Client: The target is an FeoC-type helix-turn-helix transcriptional regulator domain protein from Rhodomicrobium: MITLSELGRYLENRGQATLSEMSIHFGSSRDAVRGALDLMVSKGRVRKLPVSQAPCGCGCSASCECVEVFEWVGPKSGPTH

The starting design is a 93-residue minibinder: SRKEIIAGFLSEVKDALIMALINLKYEPEFTERIVAEWLIRDLRQIAKEFSDKYPEFSEKEALEMIRRFLEEQLKLGKLSKRTEKVIRLVLNN

The two are predicted to dock like this:
């Protein structure tokens, strides 16, 4: 079972993580993890990064897969343990 | 301000409830009883941290605010049967 405290600590320590990484780390379904992250986004503690989509067919770009990435943007007090 | 401090506290309580319900919805091995037991521990920790941060509020006062919030949620009657069962289990601890 995941909590906002566990998820927040994880992201605060890492700065960024993908939905898949968090689902694997916590052993929770992607839907449960996404629900938690959406709540943290609504509170202004996390933001969903824009999906980077490289143009296909450009000589300098490779095809990219859409990956859900979330970033910690909450209080930046360093003493959180 | 005092009003903003209380609003922030109740927002954390609401978030903990929402998280418990997300786990209940998306994790099929969790029953209402398991989720309620876990939520009780989470809410007690939230109340303790609040009283530690704001000494003008005792832990007992924080727990009473949580109880009133949960009772108000039941009164609204907009909750699923599973959600109401979790809240009643928390209130009966």
């Amino acid at each position: 079972m995941i909590t906002l405290s566990e998820l927040g600590r994880y992201l605060e320590n890492r700065g960024q993580a993908t939905l898949s990484e968090m689902s694997i780390h916590f052993g929770s379904s992607r839907d449960a993890v996404r629900g938690a992250l959406d709540l943290m986004v609504s509170k202004g503690r996390v933001r969903k990064l824009p999906v980077s989509q490289a143009p296909c067919g450009c000589g300098c770009s490779a095809s990219c897969e859409c990956v859900e990435v979330f970033e910690w943007v909450g209080p930046k007090s360093g003493p959180t343990h | 301000s005092r009003k903003e401090i209380i609003a922030g506290f109740l927002s954390e309580v609401k978030d903990a409830l929402i998280m418990a319900l997300i786990n209940l919805k998306y994790e099929p091995e969790f029953t209402e009883r398991i989720v309620a037991e876990w939520l009780i521990r989470d809410l007690r920790q939230i109340a303790k941290e609040f009283s530690d941060k704001y000494p003008e509020f005792s832990e007992k006062e924080a727990l009473e605010m949580i109880r009133r919030f949960l009772e108000e949620q039941l009164k609204l009657g907009k909750l699923s049967k599973r959600t109401e069962k979790v809240i009643r289990l928390v209130l009966n601890n």

Where do they meet?

Consultant: The binder's first helix lays Ile18, Met19 and Ile22 across a nonpolar patch formed by target Ile2, Leu4, Ala32, Gly35, Ala36 and Leu39. At one end, binder Asp15 pairs with target Lys43; at the other, binder Glu27 reaches from a loop to target Ser29. The second helix lies by the target's N-terminus. All structures and outcomes here are predictions, and real binding may differ.

Client: Is the binder variant Asp15Asn/Tyr26Ile predicted to retain less affinity than the start?

Consultant: Yes, less. In the first helix, Asp15 forms a salt bridge with target Lys43, and Tyr26 rests against target Asp31 and Ala32. The substitutions remove a charge and an aromatic ring. Either could matter, but the variant cannot be placed reliably, so its contacts are unknown. The start remains the current lead.

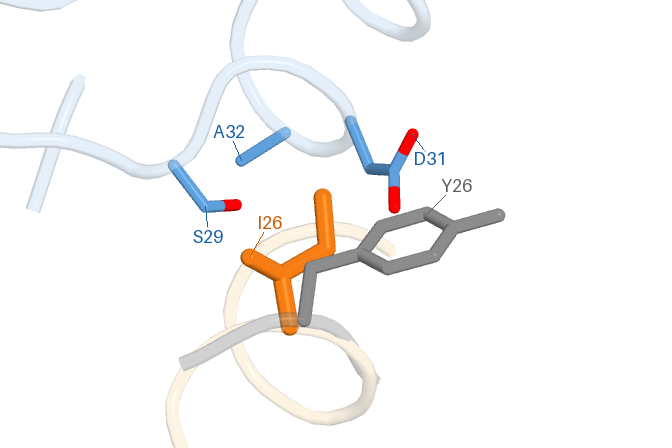
Tyr26Ile laid onto the earlier pose, with the old side chain gray, the new one orange, and target Ser29, Asp31 and Ala32 blue. In every panel, a dashed line is a polar contact in that particular model; the discussion ignores those that don't recur across predictions.

Client: How does Met19Ile/Ile46Met rate: helpful, harmful or neutral?

Consultant: It helps predicted binding greatly. Ile19 keeps methionine's contacts with target Ile2, Leu4, Ala36 and Leu39 and adds Thr3. In the second helix, Met46 reaches target Leu4, where Ile46 has no lasting contact. Binder Ala16 also meets that leucine, and binder Glu12 pairs with target Arg45. Closer nonpolar packing may explain the gain, though neither substitution is isolated. This becomes the current lead.

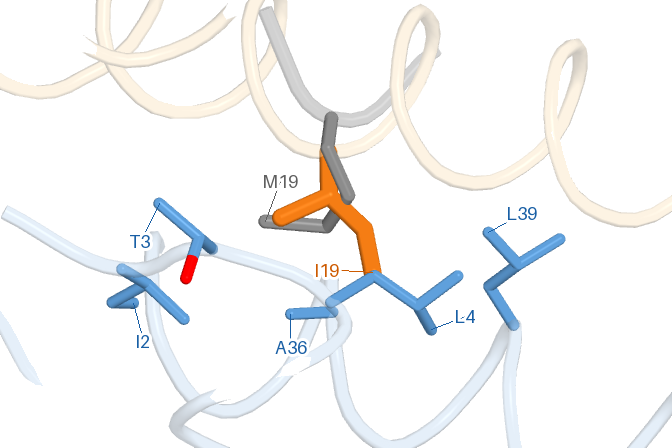
Met19Ile among target Ile2, Thr3, Leu4, Ala36 and Leu39.

Client: Should Glu4Ala/Lys14Arg raise, lower or preserve binding?

Consultant: It roughly preserves predicted binding. Neither first-helix position holds a consistent contact beforehand, and Ala4 gains none. Arg14 brings its positive charge near target Lys43, a possible repulsion with no evident net cost. The substitutions are not kept.

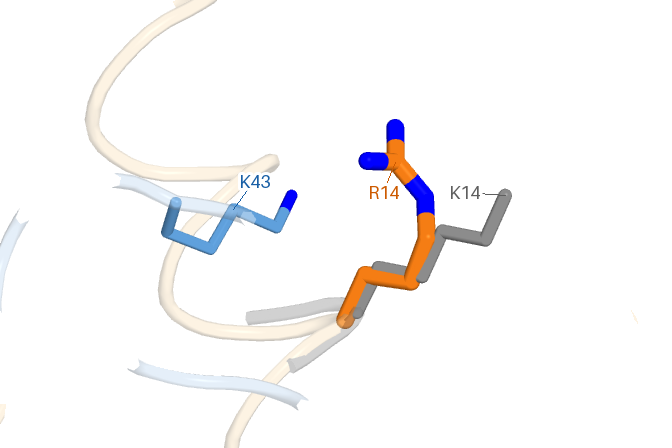
Lys14Arg near target Lys43.

Client: Does Asp15Pro/Tyr26Phe retain less affinity than the current lead?

Consultant: Yes, far less, as modelled. Phe26 touches target Asp31 and Ala32 just as tyrosine does. Pro15 still meets target Leu39 and Lys43, but the salt bridge disappears, as does binder Ser11's hydrogen bond to that lysine. Proline also lacks a backbone amide hydrogen and may disturb the helix.

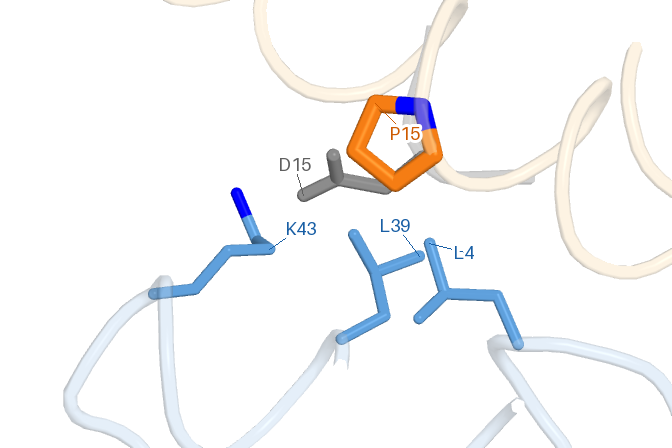
Asp15Pro beside target Leu4, Leu39 and Lys43.

Client: Would Ala16Val/Asp42Tyr help, hurt or be neutral?

Consultant: It is predicted to hurt badly. From the second helix, Asp42 hydrogen-bonds to the backbone of target Leu4 and Ser5 and to that serine's side chain; Tyr42 only grazes the serine. In the first helix, Val16 loses alanine's contact with target Leu4. Both replacements may be too bulky for this spot.

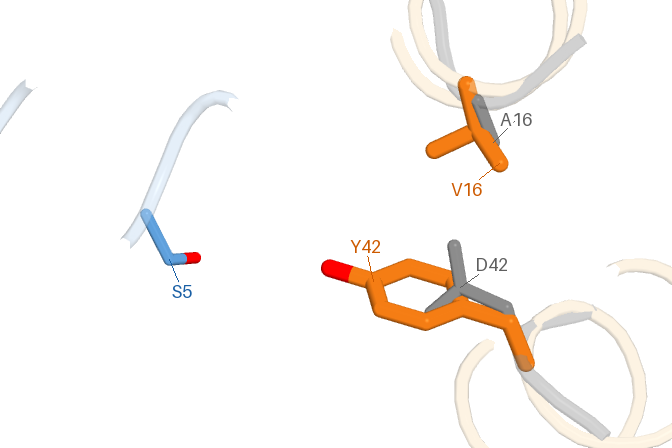
Asp42Tyr and Ala16Val with target Ser5, the old binder laid onto the new pose.

Client: Does Ile19Thr/Asn23Asp raise, lower or preserve binding?

Consultant: It lowers predicted binding sharply. Ile19 sits in the nonpolar patch, while Asn23, a helical turn along, touches target Met1 and hydrogen-bonds to the backbone of target Ile2. No dependable arrangement emerges for the variant. Plausibly threonine is too small and polar for the patch, or aspartate cannot replace asparagine as a hydrogen-bond donor.

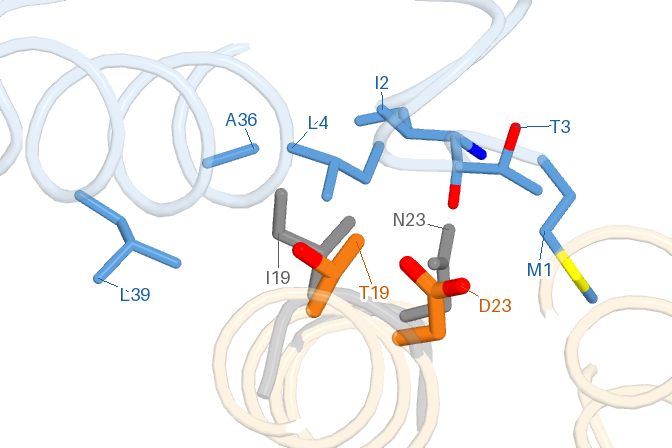
Ile19Thr/Asn23Asp laid onto the earlier pose, with target Met1, Ile2, Leu4, Ala36 and Leu39.

Client: Is Asp15Leu/Val35Phe expected to hold less affinity than the current lead?

Consultant: Yes, less. Leu15 adds contact with target Leu4, and Phe35, in the second helix, settles against target Met1, which valine only brushes. However, target Lys43 loses its salt bridge and its hydrogen bond from binder Ser11. The extra packing apparently cannot repay those losses.

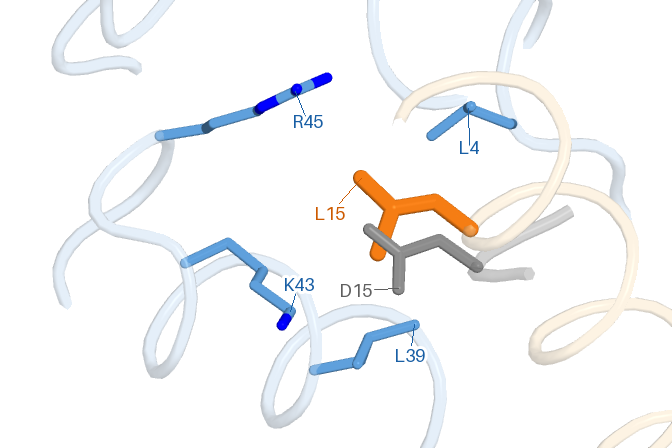
Asp15Leu with target Leu4, Leu39, Lys43 and Arg45.

Client: Rate Phe30Leu/Asp42Glu: helps, hurts or neutral?

Consultant: It helps, by prediction. In the loop, Leu30 keeps phenylalanine's contact with target Met1, and binder Tyr26 gains a backbone hydrogen bond to target Ser29. Yet Glu42 gives up aspartate's bonds to target Leu4 and Ser5, and binder Glu12 parts from target Arg45, so the contacts do not readily explain the gain. Both substitutions join the current lead.

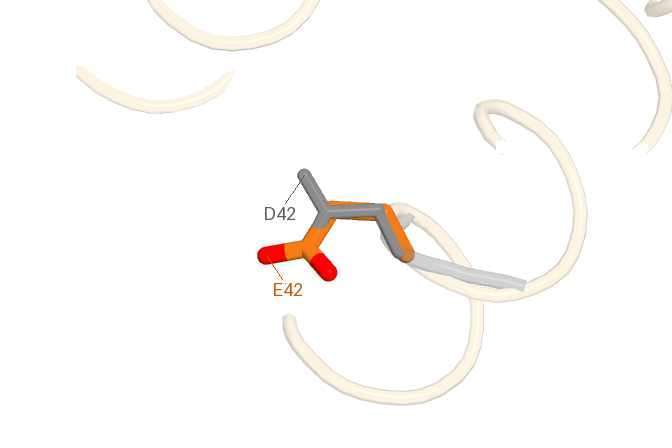
Asp42Glu, the old binder laid onto the new pose, with no target residue close enough to draw.

Client: Would Asp15Tyr/Glu27Leu raise, lower or preserve binding?

Consultant: It lowers computed binding greatly. Tyr15 stays against target Leu39 and Lys43 without a salt bridge, although binder Glu12 now pairs with that lysine. Leu27 touches target Ala32 but cannot make glutamate's hydrogen bonds to the backbone and side chain of target Ser29. Disturbing polar anchors at both ends probably accounts for the drop.

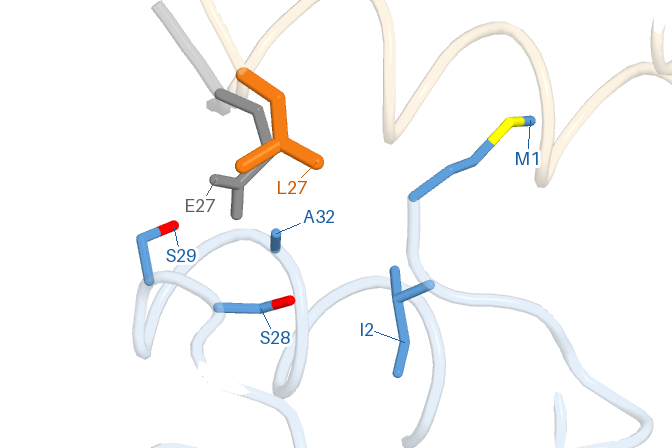
Glu27Leu with target Met1, Ile2, Ser28, Ser29 and Ala32.

Client: Does Glu27Ala/Leu30Gln retain less affinity than the current lead?

Consultant: Yes, much less is predicted. Ala27 loses glutamate's hold on target Ser28, Ser29 and Ala32, and Gln30 only skims target Met1, where leucine rests. One side chain seems too short and the other perhaps too polar, though their effects cannot be separated.

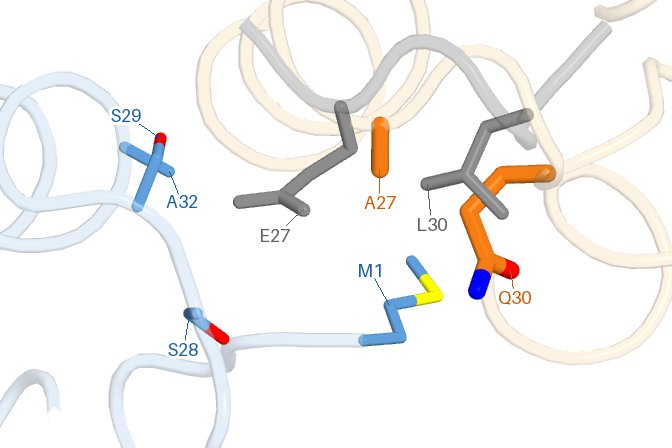
Glu27Ala/Leu30Gln with target Met1, Ser28, Ser29 and Ala32.

Client: Is Ile19Asp/Ala20Trp helpful, harmful or neutral?

Consultant: Very harmful to expected binding. In the current lead, Ile19 contacts target Leu4, Ala36 and Leu39, while neighbouring Ala20 just reaches target Met1. The variant's placement is uncertain, but burying a charge among nonpolar groups is generally costly, and tryptophan may not fit where alanine does.

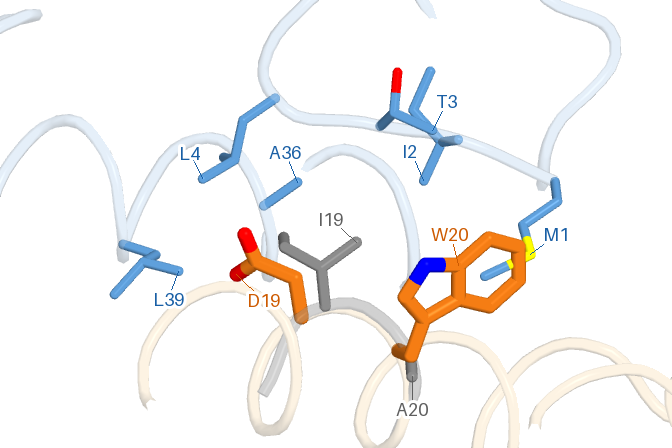
Ile19Asp/Ala20Trp laid onto the earlier pose, with target Met1, Ile2, Leu4, Ala36 and Leu39.

Client: Tell me whether Trp38Ala/Glu42Asp raises, lowers or preserves binding.

Consultant: It raises predicted binding. In the second helix, Ala38 keeps tryptophan's contact with target Met1 but not Thr3. The restored Asp42 meets that threonine and again hydrogen-bonds to target Leu4 and Ser5. Binder Ala16 regains target Leu4, and binder Ile19 regains target Ile2 and Thr3. Shorter side chains may let the target's N-terminus settle closer, but the credit belongs to the pair. This is now the current lead.

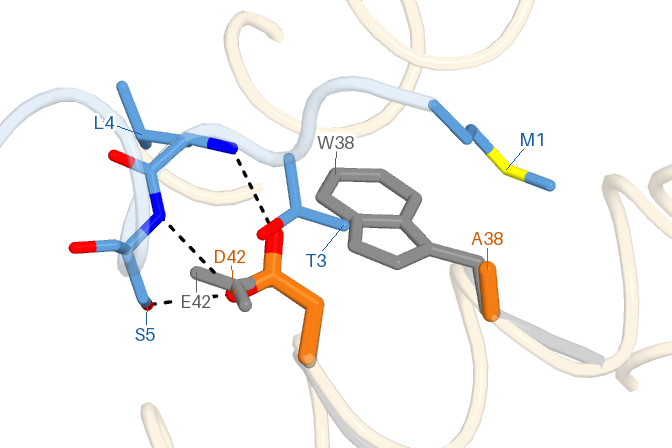
Trp38Ala/Glu42Asp with target Met1, Thr3, Leu4 and Ser5, the old binder laid onto the new pose.

Client: Is Ile22Asn/Leu30Met predicted to keep less affinity than that lead?

Consultant: Yes, far less. Met30 maintains the contact with target Met1. Ile22 covers target Ala32 and Gly35, whereas Asn22 makes only glancing contact with target Gly35 and Ala36. Such small residues leave a shallow surface that probably needs a substantial nonpolar side chain to cover it.

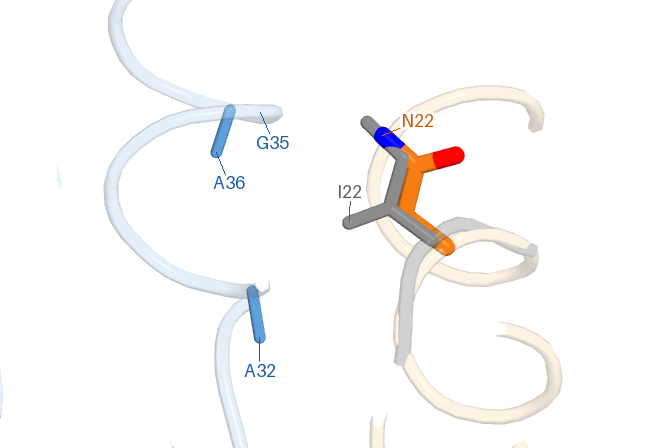
Ile22Asn opposite target Ala32, Gly35 and Ala36.

Client: Does Ala16Met/Glu27Lys help, hurt or make no difference?

Consultant: It hurts modelled binding severely. Lys27 leaves target Ser29 for target Met1, and Met16 scarcely reaches target Leu4, which alanine contacts. Binder Asp42 also loses its bonds to the target backbone. Lysine cannot accept hydrogen bonds as glutamate does, and methionine's bulk may displace the neighbouring contacts.

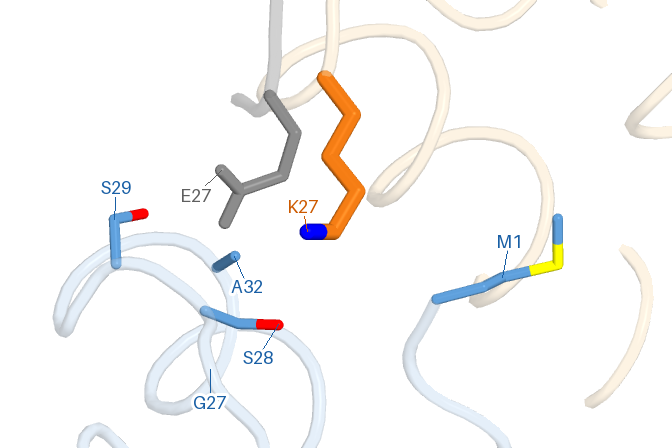
Glu27Lys with target Met1, Gly27, Ser28, Ser29 and Ala32.

Client: Is binding raised, lowered or preserved by Asp15Thr/Leu30Glu?

Consultant: Greatly lowered, in the prediction. Thr15 adds contact with target Leu4 but trades the salt bridge to target Lys43 for a hydrogen bond. Glu30 still lies against target Met1, putting a charge beside a nonpolar side chain. Either change could be responsible.

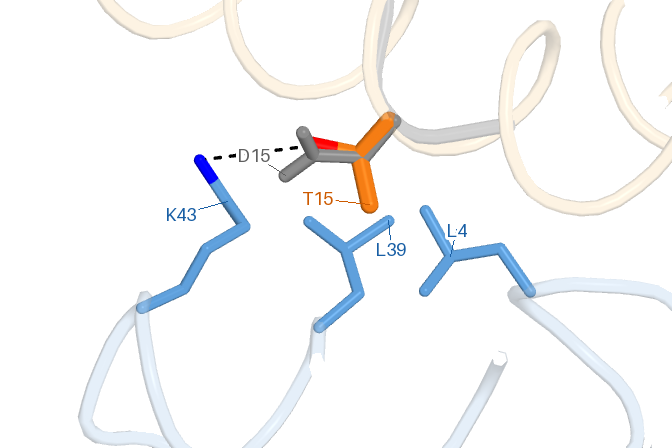
Asp15Thr beside target Leu4, Leu39 and Lys43.

Client: Does Ser11Phe/Asp15Tyr retain less affinity than the current lead?

Consultant: Yes, its expected affinity is lower. In the first helix, Ser11 hydrogen-bonds to target Lys43, while Phe11 finds no stable partner. Tyr15 touches target Leu39 and Lys43 but offers no charge. The rings appear to be poor replacements for that lysine's polar partners.

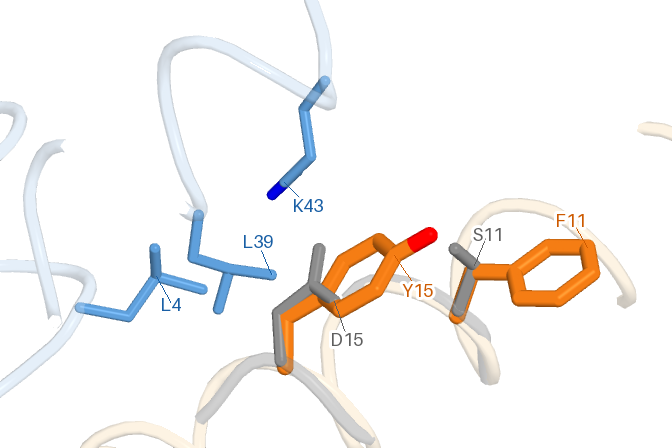
Ser11Phe/Asp15Tyr with target Leu4, Leu39 and Lys43.

Client: How would you rate Val35Glu/Met46Gln: helps, hurts or neutral?

Consultant: It hurts predicted binding a great deal. Binder position 35 remains at the fringe of target Met1, but Gln46 only brushes target Leu4 and Ser5, whereas methionine sits against the leucine. Lost nonpolar packing is a reasonable explanation, though the new charge at 35 may contribute.

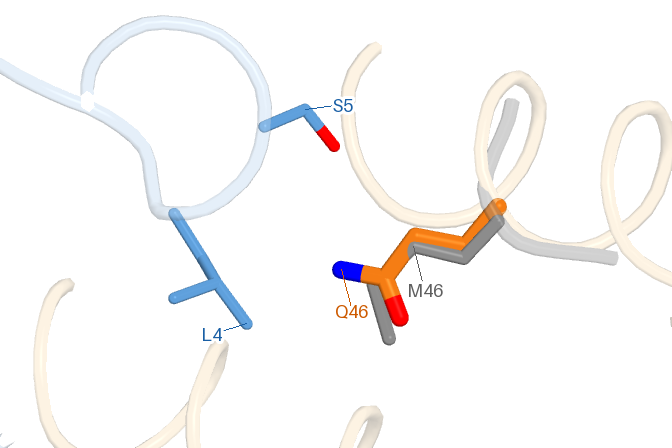
Met46Gln near target Leu4 and Ser5.

Client: Should Glu12Gln/Glu27Asp raise, lower or preserve binding?

Consultant: It is predicted to preserve it, more or less. Gln12 stays against target Arg45 without glutamate's salt bridge. Asp27 gives up packing against target Ser28 and Ala32 but keeps the hydrogen bonds to target Ser29. This suggests that the bridge is dispensable and that either acid can serve at 27. The current lead stands.

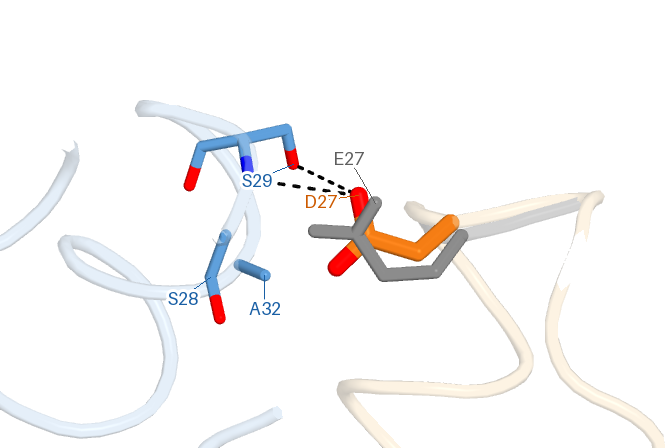
Glu27Asp with target Ser28, Ser29 and Ala32.

Client: Which design comes out best overall?

Consultant: The one carrying Met19Ile/Phe30Leu/Trp38Ala/Ile46Met, with position 42 back at its original aspartate. It is predicted to bind far better than the start, and its interface is modelled with confidence. Its sequence is: SRKEIIAGFLSEVKDALIIALINLKYEPELTERIVAEALIRDLRQMAKEFSDKYPEFSEKEALEMIRRFLEEQLKLGKLSKRTEKVIRLVLNN

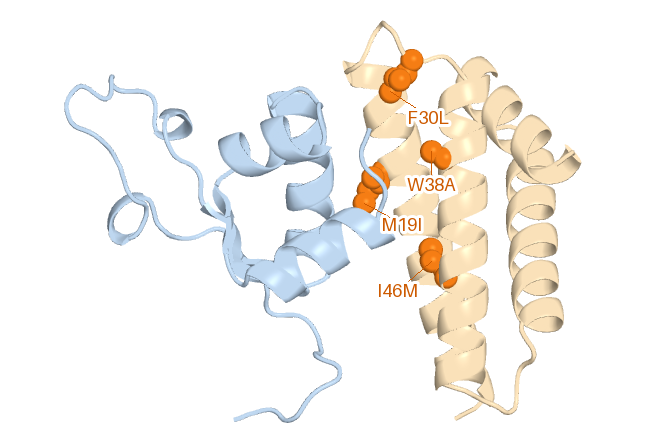
The whole final complex, with the target pale blue, the binder pale orange, and side chains that differ from the start as orange spheres.

Client: What does this target want from a binder?

Consultant: The predictions favor a nonpolar centre with polar anchors around it, although substitutions come in pairs, so each position's preference is an inference. In the centre, binder Ile18, Ile19 and Ile22 cover the target helix from Ala32 to Leu39, while binder Ile19, small Ala16 and flexible Met46 gather around target Leu4. Binder Asn23, Leu30 and Ala38 meet target Met1, and large aromatic rings seem unnecessary at 30 and 38.

Around that centre, they favor binder Asp15, supported by Ser11, facing target Lys43, and an acid at binder position 27 to accept hydrogen bonds from target Ser29. Binder Asp42 suits the backbone of target Leu4 and Ser5, though one improved variant does without those bonds.

The predictions argue against polar residues at binder positions 19, 22, 30 and 46, added bulk at 16, tyrosine at 42, and losing the acid at 27. Every variant that replaces binder Asp15 has weaker predicted binding, even when the replacement adds packing.